Supplementary Note: Mutations in a Helical Minibinder Facing a Galectin β-Sheet Surface

The site considered here poses a mixed chemical problem. Exposed strands offer a shallow, greasy patch of methionine, isoleucine, proline and phenylalanine, with polar backbone groups open beside it. Around this patch stand basic side chains on one side and acidic ones on another. A binder therefore has to cover the nonpolar surface, satisfy the backbone, and place each charge opposite its complement. The target is a galectin from ray-finned fishes (Actinopterygii), a member of a family known for binding β-galactoside sugars. The binder is an 88-residue helical minibinder.

Structures and binding effects alike are computed, not measured; they are plausible, but remain predictions.

Target sequence: MAEIEQPTENGLYVGVIKGGLKPAMRLIVMGIVDPQPRSISMNLTCNSNEEEKDVGLQVLVNFLDRTVIRNSKVSGTWGKEEKSIPYFPFAGGEPFKMEIFCEHQQFRILVDGQPLCGFTHRIKELQSINVLQISGDMRLTKVA
Starting binder sequence: MKEVIDELKEFLKKNPEFARQMNIIEPIEKKGLGSDEVDKKAKEALKLAKAGRIKEAFEAFDELFDIFIKLKRKRREEEEKKEKEKKQ

In silico complex, binder last:
């Protein structure tokens, strides 16, 4: 299970995933969207000695165009954005529960108990993905 | 419901380990997500927290949040039904 650290002054939350990600892990984010939101970002990153850190998964929620963009950053380069979703599950002022399941071949993302999207692993050394960062226009209730 | 919410606010302000749970107040007061089910769960969570049963209190707050999610989804389903009935 991921261990939770307190938020920093620069974002809502920065937490270490002790030992990194493994298949069968589930990350849970519960919060309330701000009344007039612009964006929410959730990043799973590799904490290393290198200055430029890899991002195993970024989930970027854009309220202005109602998109949920998934991507990765490997060796300083962002990959191809994935945008396909069956519906936009977020609304200003509303509570939400996001679950990110780490499976052997992909991340699987649920919002409010309903499937939203998947994202095939581009960083395959899952244990190197060991930081969860959350920022943007929401108030956090729980991260687990 | 108002009495439970006021008591909850006061308790949460005094108990920093529950600071993030302050965020549940807005859905109840401003988004119409109060209900008898929410009220009962909020009372349960508060009782457990006051008794020092911290893990159980957090579990009760998690269940309260799940009730919010259930109510939110139910509203969306009702809105979809109304849209279909308009097309008859």
């Amino acid at each position: 299970m991921a261990e939770i650290e307190q938020p920093t002054e620069n974002g809502l939350y920065v937490g270490v995933i002790k030992g990194g990600l493994k298949p069968a892990m589930r990350l849970i984010v519960m919060g309330i969207v701000d009344p007039q939101p612009r964006s929410i970002s959730m990043n799973l990153t590799c904490n290393s000695n290198e200055e430029e850190k890899d991002v195993g998964l970024q989930v970027l929620v854009n309220f202005l165009d109602r998109t949920v963009i998934r991507n990765s950053k490997v060796s300083g380069t962002w990959g191809k954005e994935e945008k396909s979703i069956p519906y936009f599950p977020f609304a200003g002022g509303e509570p939400f529960k996001m679950e990110i399941f780490c499976e052997h071949q992909q991340f699987r993302i649920l919002v409010d108990g309903q499937p939203l999207c998947g994202f095939t692993h581009r960083i395959k050394e899952l244990q190197s993905i060991n930081v969860l960062q959350i920022s943007g226009d929401m108030r956090l209730t729980k991260v687990a | 419901m108002k009495e439970v919410i006021d008591e909850l606010k006061e308790f949460l302000k005094k108990n920093p380990e529950f600071a993030r749970q302050m965020n549940i107040i807005e859905p109840i007061e401003k988004k119409g997500l109060g209900s008898d089910e929410v009220d009962k769960k909020a009372k349960e969570a508060l009782k457990l927290a006051k008794a020092g049963r911290i893990k159980e209190a957090f579990e009760a707050f998690d269940e309260l949040f799940d009730i919010f999610i259930k109510l939110k989804r139910k509203r969306r389903e009702e809105e979809e039904k109304k849209e279909k009935e308009k097309k008859q």

In the starting model, binder helices 2 and 4 make nearly all the contacts. Binder F65, in helix 4, lies over target M30, G31, I32, P95, F96 and T141. Nearby, binder D62 pairs with target K142, D66 with K97, and K72 with E94 and D112. From helix 2, binder Q21 and N23 hydrogen-bond to the backbone of target T141 and L140, while E26 pairs with R139. Each candidate below is compared with the template, meaning the best design so far.

Candidate 1. The mutation is F68A, in helix 4, and the result is expected to be a stronger binder than the starting design, so it becomes the template. F68 packs against target P95; A68 has no lasting contact with the target. Binder I24 now reaches P95 instead, while I69 gives up its packing on K97. A plausible reading is that the large phenyl ring is not needed here and that a smaller side chain lets neighbors settle around the proline.

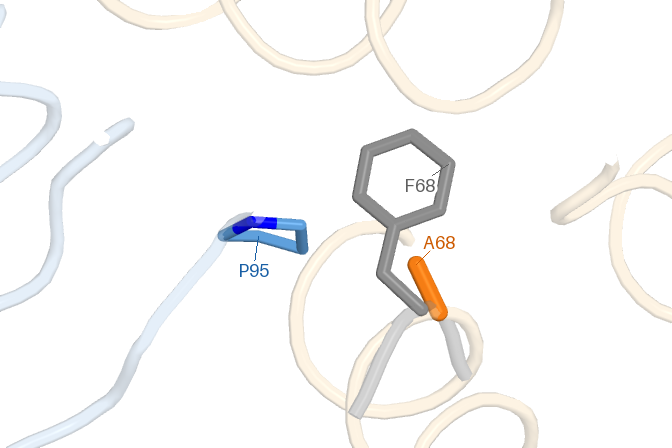
Close-up of F68A, with the old side chain in gray, the new one in orange and target P95 in blue. Each close-up shows one of several predicted models, with close polar atoms joined by dashes; the discussion ignores those that don't recur across predictions.

Candidate 2. F65W + K72R, both in helix 4, is expected to be a much weaker binder, and the template stays as it is. F65 covers the nonpolar patch, and K72 pairs with target E94 and D112 while hydrogen-bonding to the backbone of P95. With both mutations present, the model gives no reliable placement for either new side chain. The contacts therefore cannot explain the drop, nor can it be divided between the bulkier indole and the arginine.

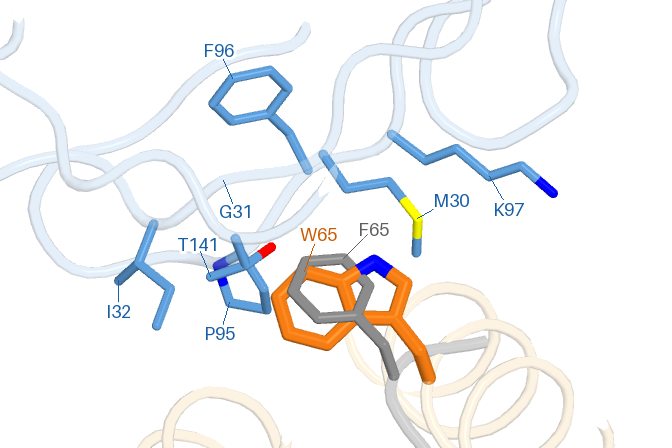
Close-up of F65W, with target M30, G31, I32, P95, F96, K97 and T141.

Candidate 3. For F65H, in helix 4, the predicted effect is positive, and the design becomes the new template. H65 keeps the packing on target M30, G31, P95 and T141 but loses that on I32 and F96. In exchange it hydrogen-bonds to T141 and to the backbone of F96. The likely advantage is a ring that is still aromatic but also polar, suited to a patch where nonpolar side chains and open backbone lie together. Elsewhere the changes are mixed: binder R20 gains packing on Y13, while K72 loses its salt bridge with E94.

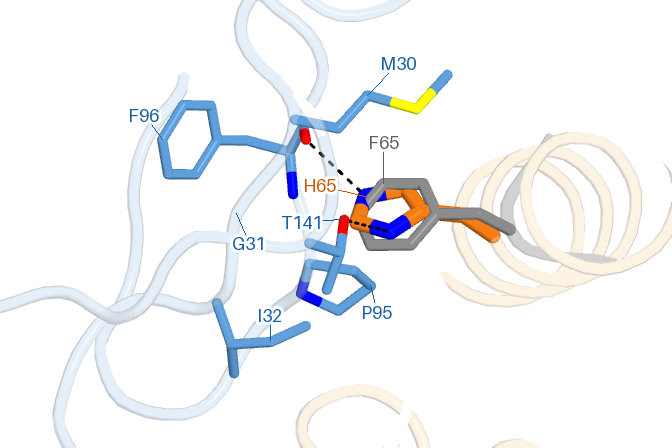
Close-up of F65H, with target M30, G31, I32, P95, F96 and T141.

Candidate 4. A49L, in helix 3, is expected to be a weaker binder and is not carried forward. Neither alanine nor leucine touches the target at this position. The interface shifts only at a distance: binder Q21 loses its hydrogen bond to the backbone of target T141, while I24 regains P95 and K72 regains its salt bridge with E94. These gains and losses do not clearly account for the result.

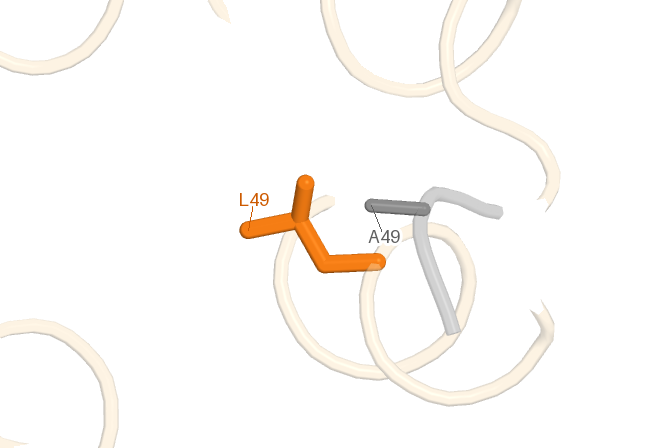
Close-up of A49L, where no target residue is near enough to be drawn.

Candidate 5. K72R, in helix 4, now tested without a partner, has a negative predicted effect, and the template stands. K72 packs on target E94, hydrogen-bonds to the backbone of P95 and pairs with D112. R72 keeps the packing and forms a salt bridge with E94, but the other two interactions disappear. The positive charge is conserved, so the penalty probably reflects the larger arginine failing to reproduce lysine's set of contacts. Packing by binder R20, L33 and R73 also thins out.

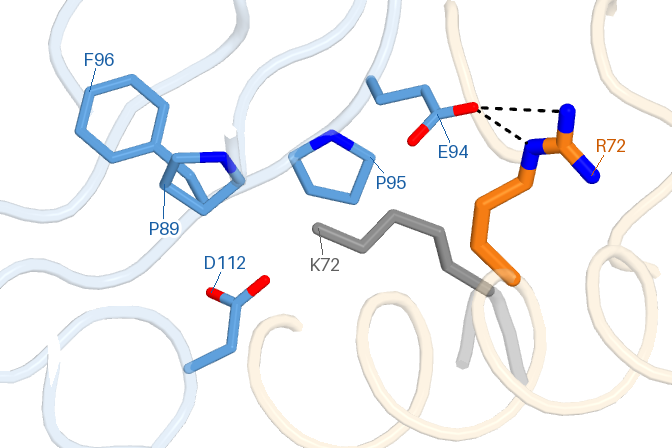
Close-up of K72R, with target P89, E94, P95, F96 and D112.

Candidate 6. D66E, in helix 4, leaves predicted binding about the same, so the template is kept. D66 forms a salt bridge with target K97. E66 forms it too, and its longer side chain adds packing on M30 and K97. Since the charge pairing is the same in both, the extra packing seems to be worth little by itself.

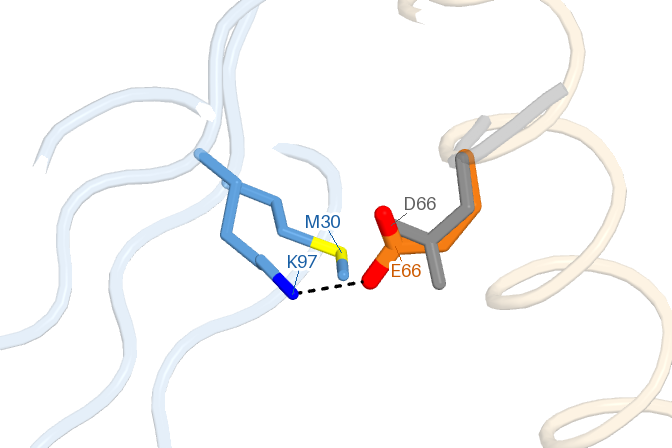
Close-up of D66E, with target M30 and K97.

Candidate 7. R20N + R76Y, in helices 2 and 4, is expected to be a weaker binder, and neither mutation is retained. R20 packs on target Y13, L140 and T141, whereas the shorter N20 reaches only T141. R76 has a salt bridge with E94, which Y76 replaces with a hydrogen bond and packing. Less surface covered at one position and a lost charge pair at the other could each contribute, but the pair does not show which matters more.

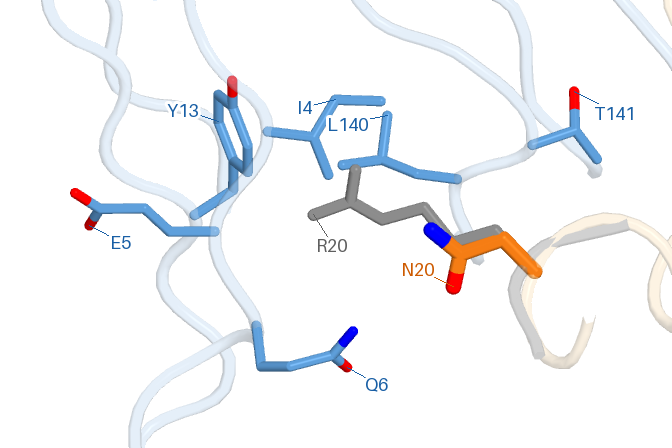
Close-up of R20N, with target I4, E5, Q6, Y13, L140 and T141.

Candidate 8. With R73K, in helix 4, no real change in binding is predicted, and the template remains. R73 hydrogen-bonds to the backbone of target D112 and packs on Q114. K73 keeps the hydrogen bond and loses only the packing. Both side chains are long and positively charged, which probably makes them interchangeable here.

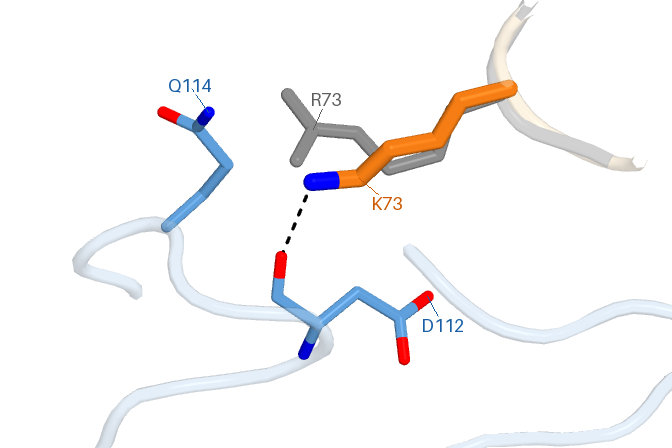
Close-up of R73K, with target D112 and Q114.

Candidate 9. H65E, in helix 4, is expected to be a much weaker binder, so H65 stays in the template. E65 still packs on target M30 and T141 and hydrogen-bonds to T141, but it loses the packing on G31 and P95 and the hydrogen bond to the backbone of F96. A charged, non-aromatic side chain is likely a poor cover for this largely nonpolar patch. The disturbance spreads into helix 2, where binder Q21 and N23 lose their backbone hydrogen bonds to T141 and L140.

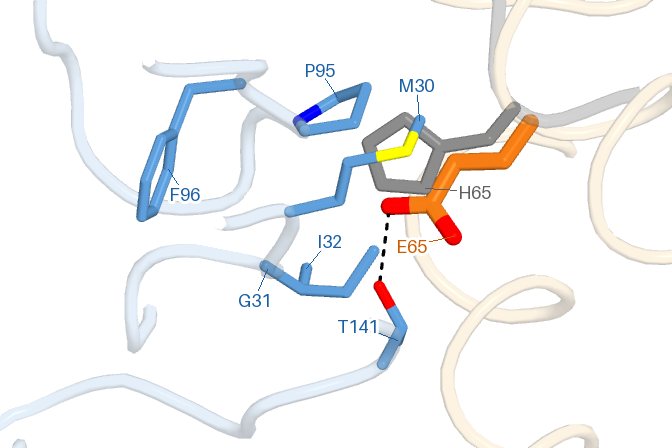
Close-up of H65E, with target M30, G31, I32, P95, F96 and T141.

Candidate 10. P27H + D66E, in helices 2 and 4, has a positive predicted effect, and both mutations enter the template. H27 packs on target I32 and P95 just as P27 does, and E66 again adds packing on M30 and K97 to its salt bridge with K97. Binder K31 and R75 both gain salt bridges with E94, although K31 gives up its contacts with G92 and G93. D66E alone is neutral in candidate 6, so the gain appears to need P27H, either by itself or in combination. P27H is not tested alone, and its direct contacts do not reveal a reason.

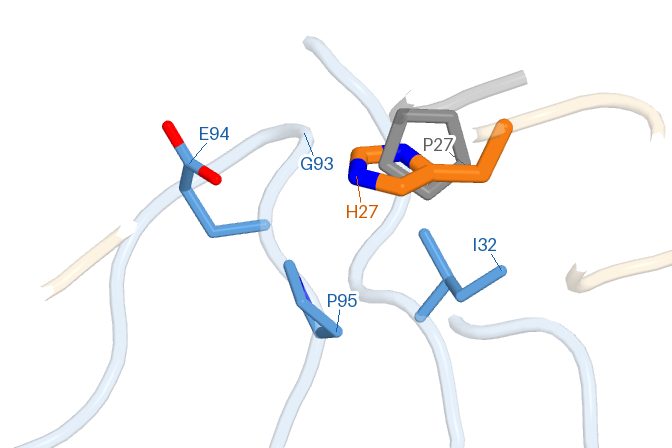
Close-up of P27H, with target I32, G93, E94 and P95.

Candidate 11. R20L, in helix 2, is predicted to bind about as well as the template, which is left unchanged. R20 now has a salt bridge with target E3 and packs on L140 and T141. L20 loses the charge pair but keeps all of that packing. The contact with E3 therefore seems to add little, perhaps because a nonpolar side chain covers L140 and T141 equally well.

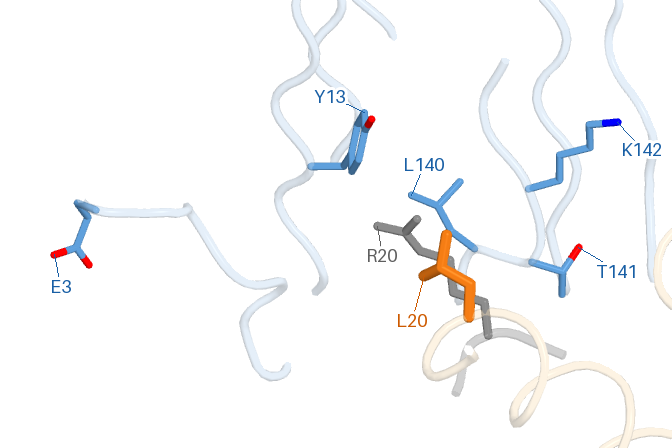
Close-up of R20L, with target E3, Y13, L140, T141 and K142.

Candidate 12. For D62N, in helix 4, the predicted effect is strongly negative, and D62 is kept. The aspartate packs on target K142 and forms a salt bridge with it. N62 is almost the same size and still packs there, but it has no charge to pair with the lysine. This close swap suggests that the negative charge itself is what matters.

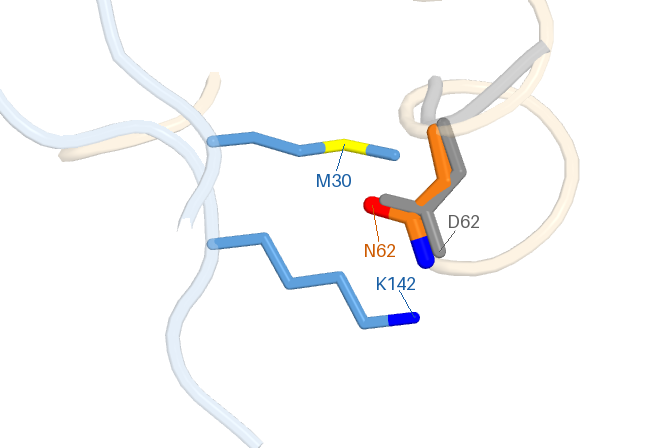
Close-up of D62N, with target M30 and K142.

Candidate 13. N23T, in helix 2, is expected to be a weaker binder and is set aside. N23 packs on target R139 and hydrogen-bonds to the backbone of L140. T23 touches more side chains, namely I32, R139 and T141, yet the hydrogen bond is gone. Added packing apparently does not compensate for leaving that backbone unsatisfied.

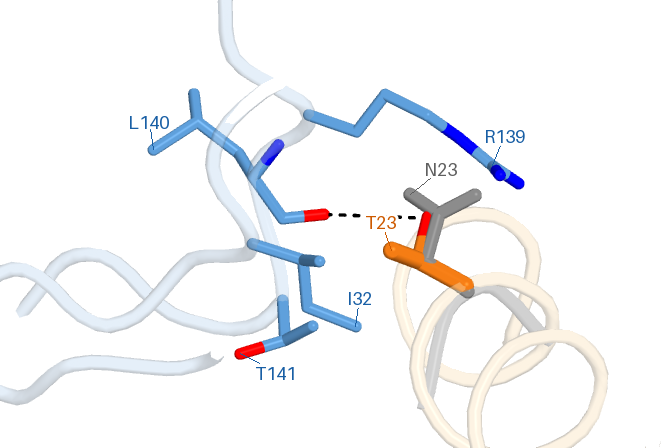
Close-up of N23T, with target I32, R139, L140 and T141.

Candidate 14. E66A, in helix 4, gives a predicted affinity much like that of the template, which stays in place. The glutamate's packing on target M30 and K97 and its salt bridge with K97 all vanish, and A66 has no lasting contact of its own. The interaction with K97 thus looks dispensable in this setting, possibly because the lysine's charge is well satisfied by water.

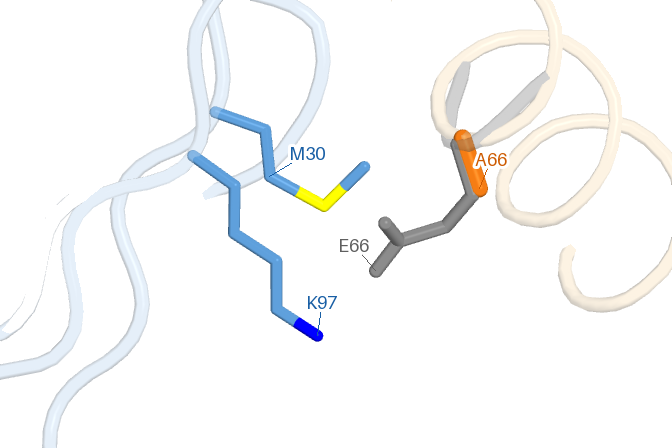
Close-up of E66A, with target M30 and K97.

Candidate 15. E66Q, in helix 4, is expected to be a weaker binder, and E66 remains. Q66 keeps the packing on target M30 and K97 and replaces the salt bridge with a hydrogen bond. Loss of charge cannot be the whole explanation, since alanine at this position costs almost nothing. Binder K31 and R75 also lose their salt bridges with E94, which may contribute, though why this mutation should disturb them is unclear.

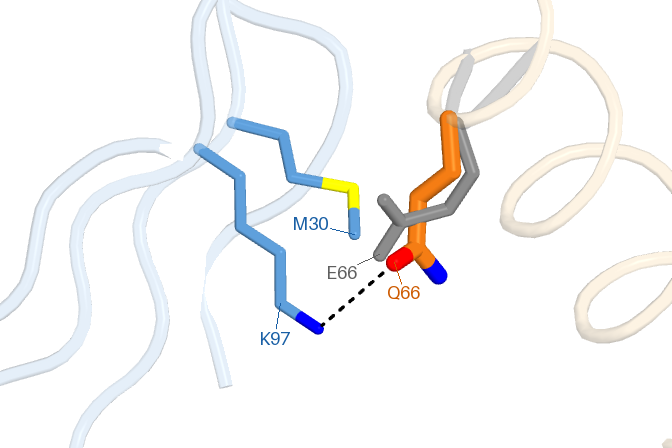
Close-up of E66Q, with target M30 and K97.

Candidate 16. K30A, in helix 2, has a negative predicted effect and is not adopted. K30 makes only a marginal contact with target P35, and A30 makes none. The neighboring binder residue K31 also loses its salt bridge with E94. That loss may matter more than the faint contact at P35, but the evidence is thin.

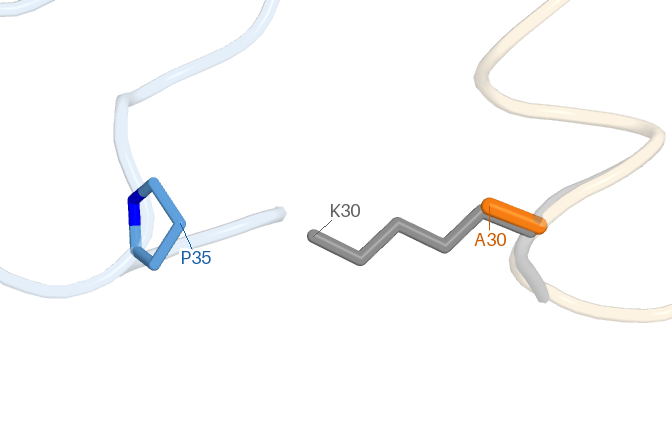
Close-up of K30A, with target P35.

Candidate 17. K31W, in helix 2, is expected to be a much weaker binder, and the template is retained. K31 forms a salt bridge with target E94, while W31 makes only slight contact with G93. Binder R76 picks up a salt bridge with E94, but R75 loses its own, and K72 loses both its hydrogen bond to the backbone of P95 and its salt bridge with D112. A bulky, uncharged ring is probably a poor substitute for lysine beside an acidic residue.

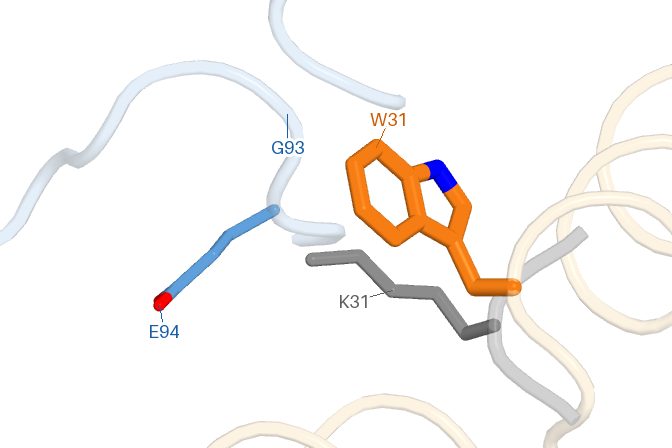
Close-up of K31W, with target G93 and E94.

The best design overall is candidate 10, which differs from the starting binder by P27H, F65H, D66E and F68A. It is predicted to bind far more strongly than the starting design, and its modelled interface is confident.

Final binder sequence: MKEVIDELKEFLKKNPEFARQMNIIEHIEKKGLGSDEVDKKAKEALKLAKAGRIKEAFEAFDELHEIAIKLKRKRREEEEKKEKEKKQ

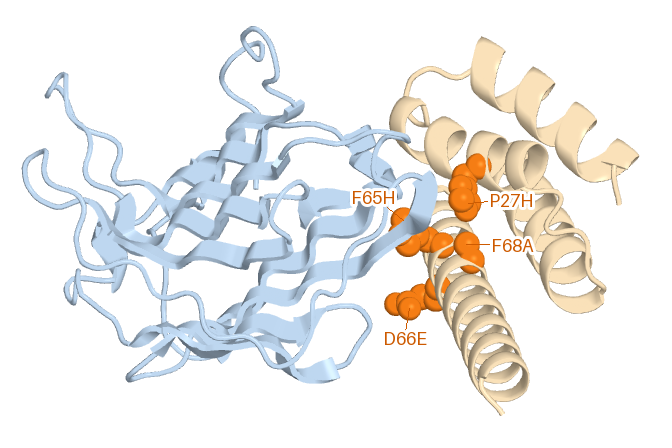
The whole final complex, with the target in pale blue, the binder in pale orange and the side chains that differ from the start as orange spheres.

What this target wants from a binder, as far as the predictions go, is a polar aromatic center surrounded by well-matched charges. At binder position 65, over target M30, G31, P95 and T141, they favor histidine over phenylalanine and strongly disfavor glutamate; tryptophan is unresolved, because it appears only alongside K72R. Position 62 calls for an acid opposite K142, and the uncharged asparagine is heavily penalized. Position 23 favors asparagine, which reaches the backbone of L140.

Near the acidic residues E94 and D112, lysine is favored at positions 31 and 72: tryptophan at 31 is strongly disfavored, and even arginine at 72 carries a cost. Position 73 accepts either lysine or arginine. Histidine at 27 is promising, but its support comes only from a paired change.

Other positions are more forgiving, or less well understood. Position 20 accepts arginine or leucine, while asparagine there is seen only in a weaker pair. Position 66 tolerates aspartate, glutamate or alanine, but not glutamine, for reasons that stay unclear. Position 68 favors alanine over phenylalanine. Away from the main contacts, enlarging A49 or trimming K30 is predicted to hurt. The things to avoid are removing a charge that faces K142 or E94, giving up a backbone hydrogen bond for extra packing, and assuming that a larger side chain will bind better.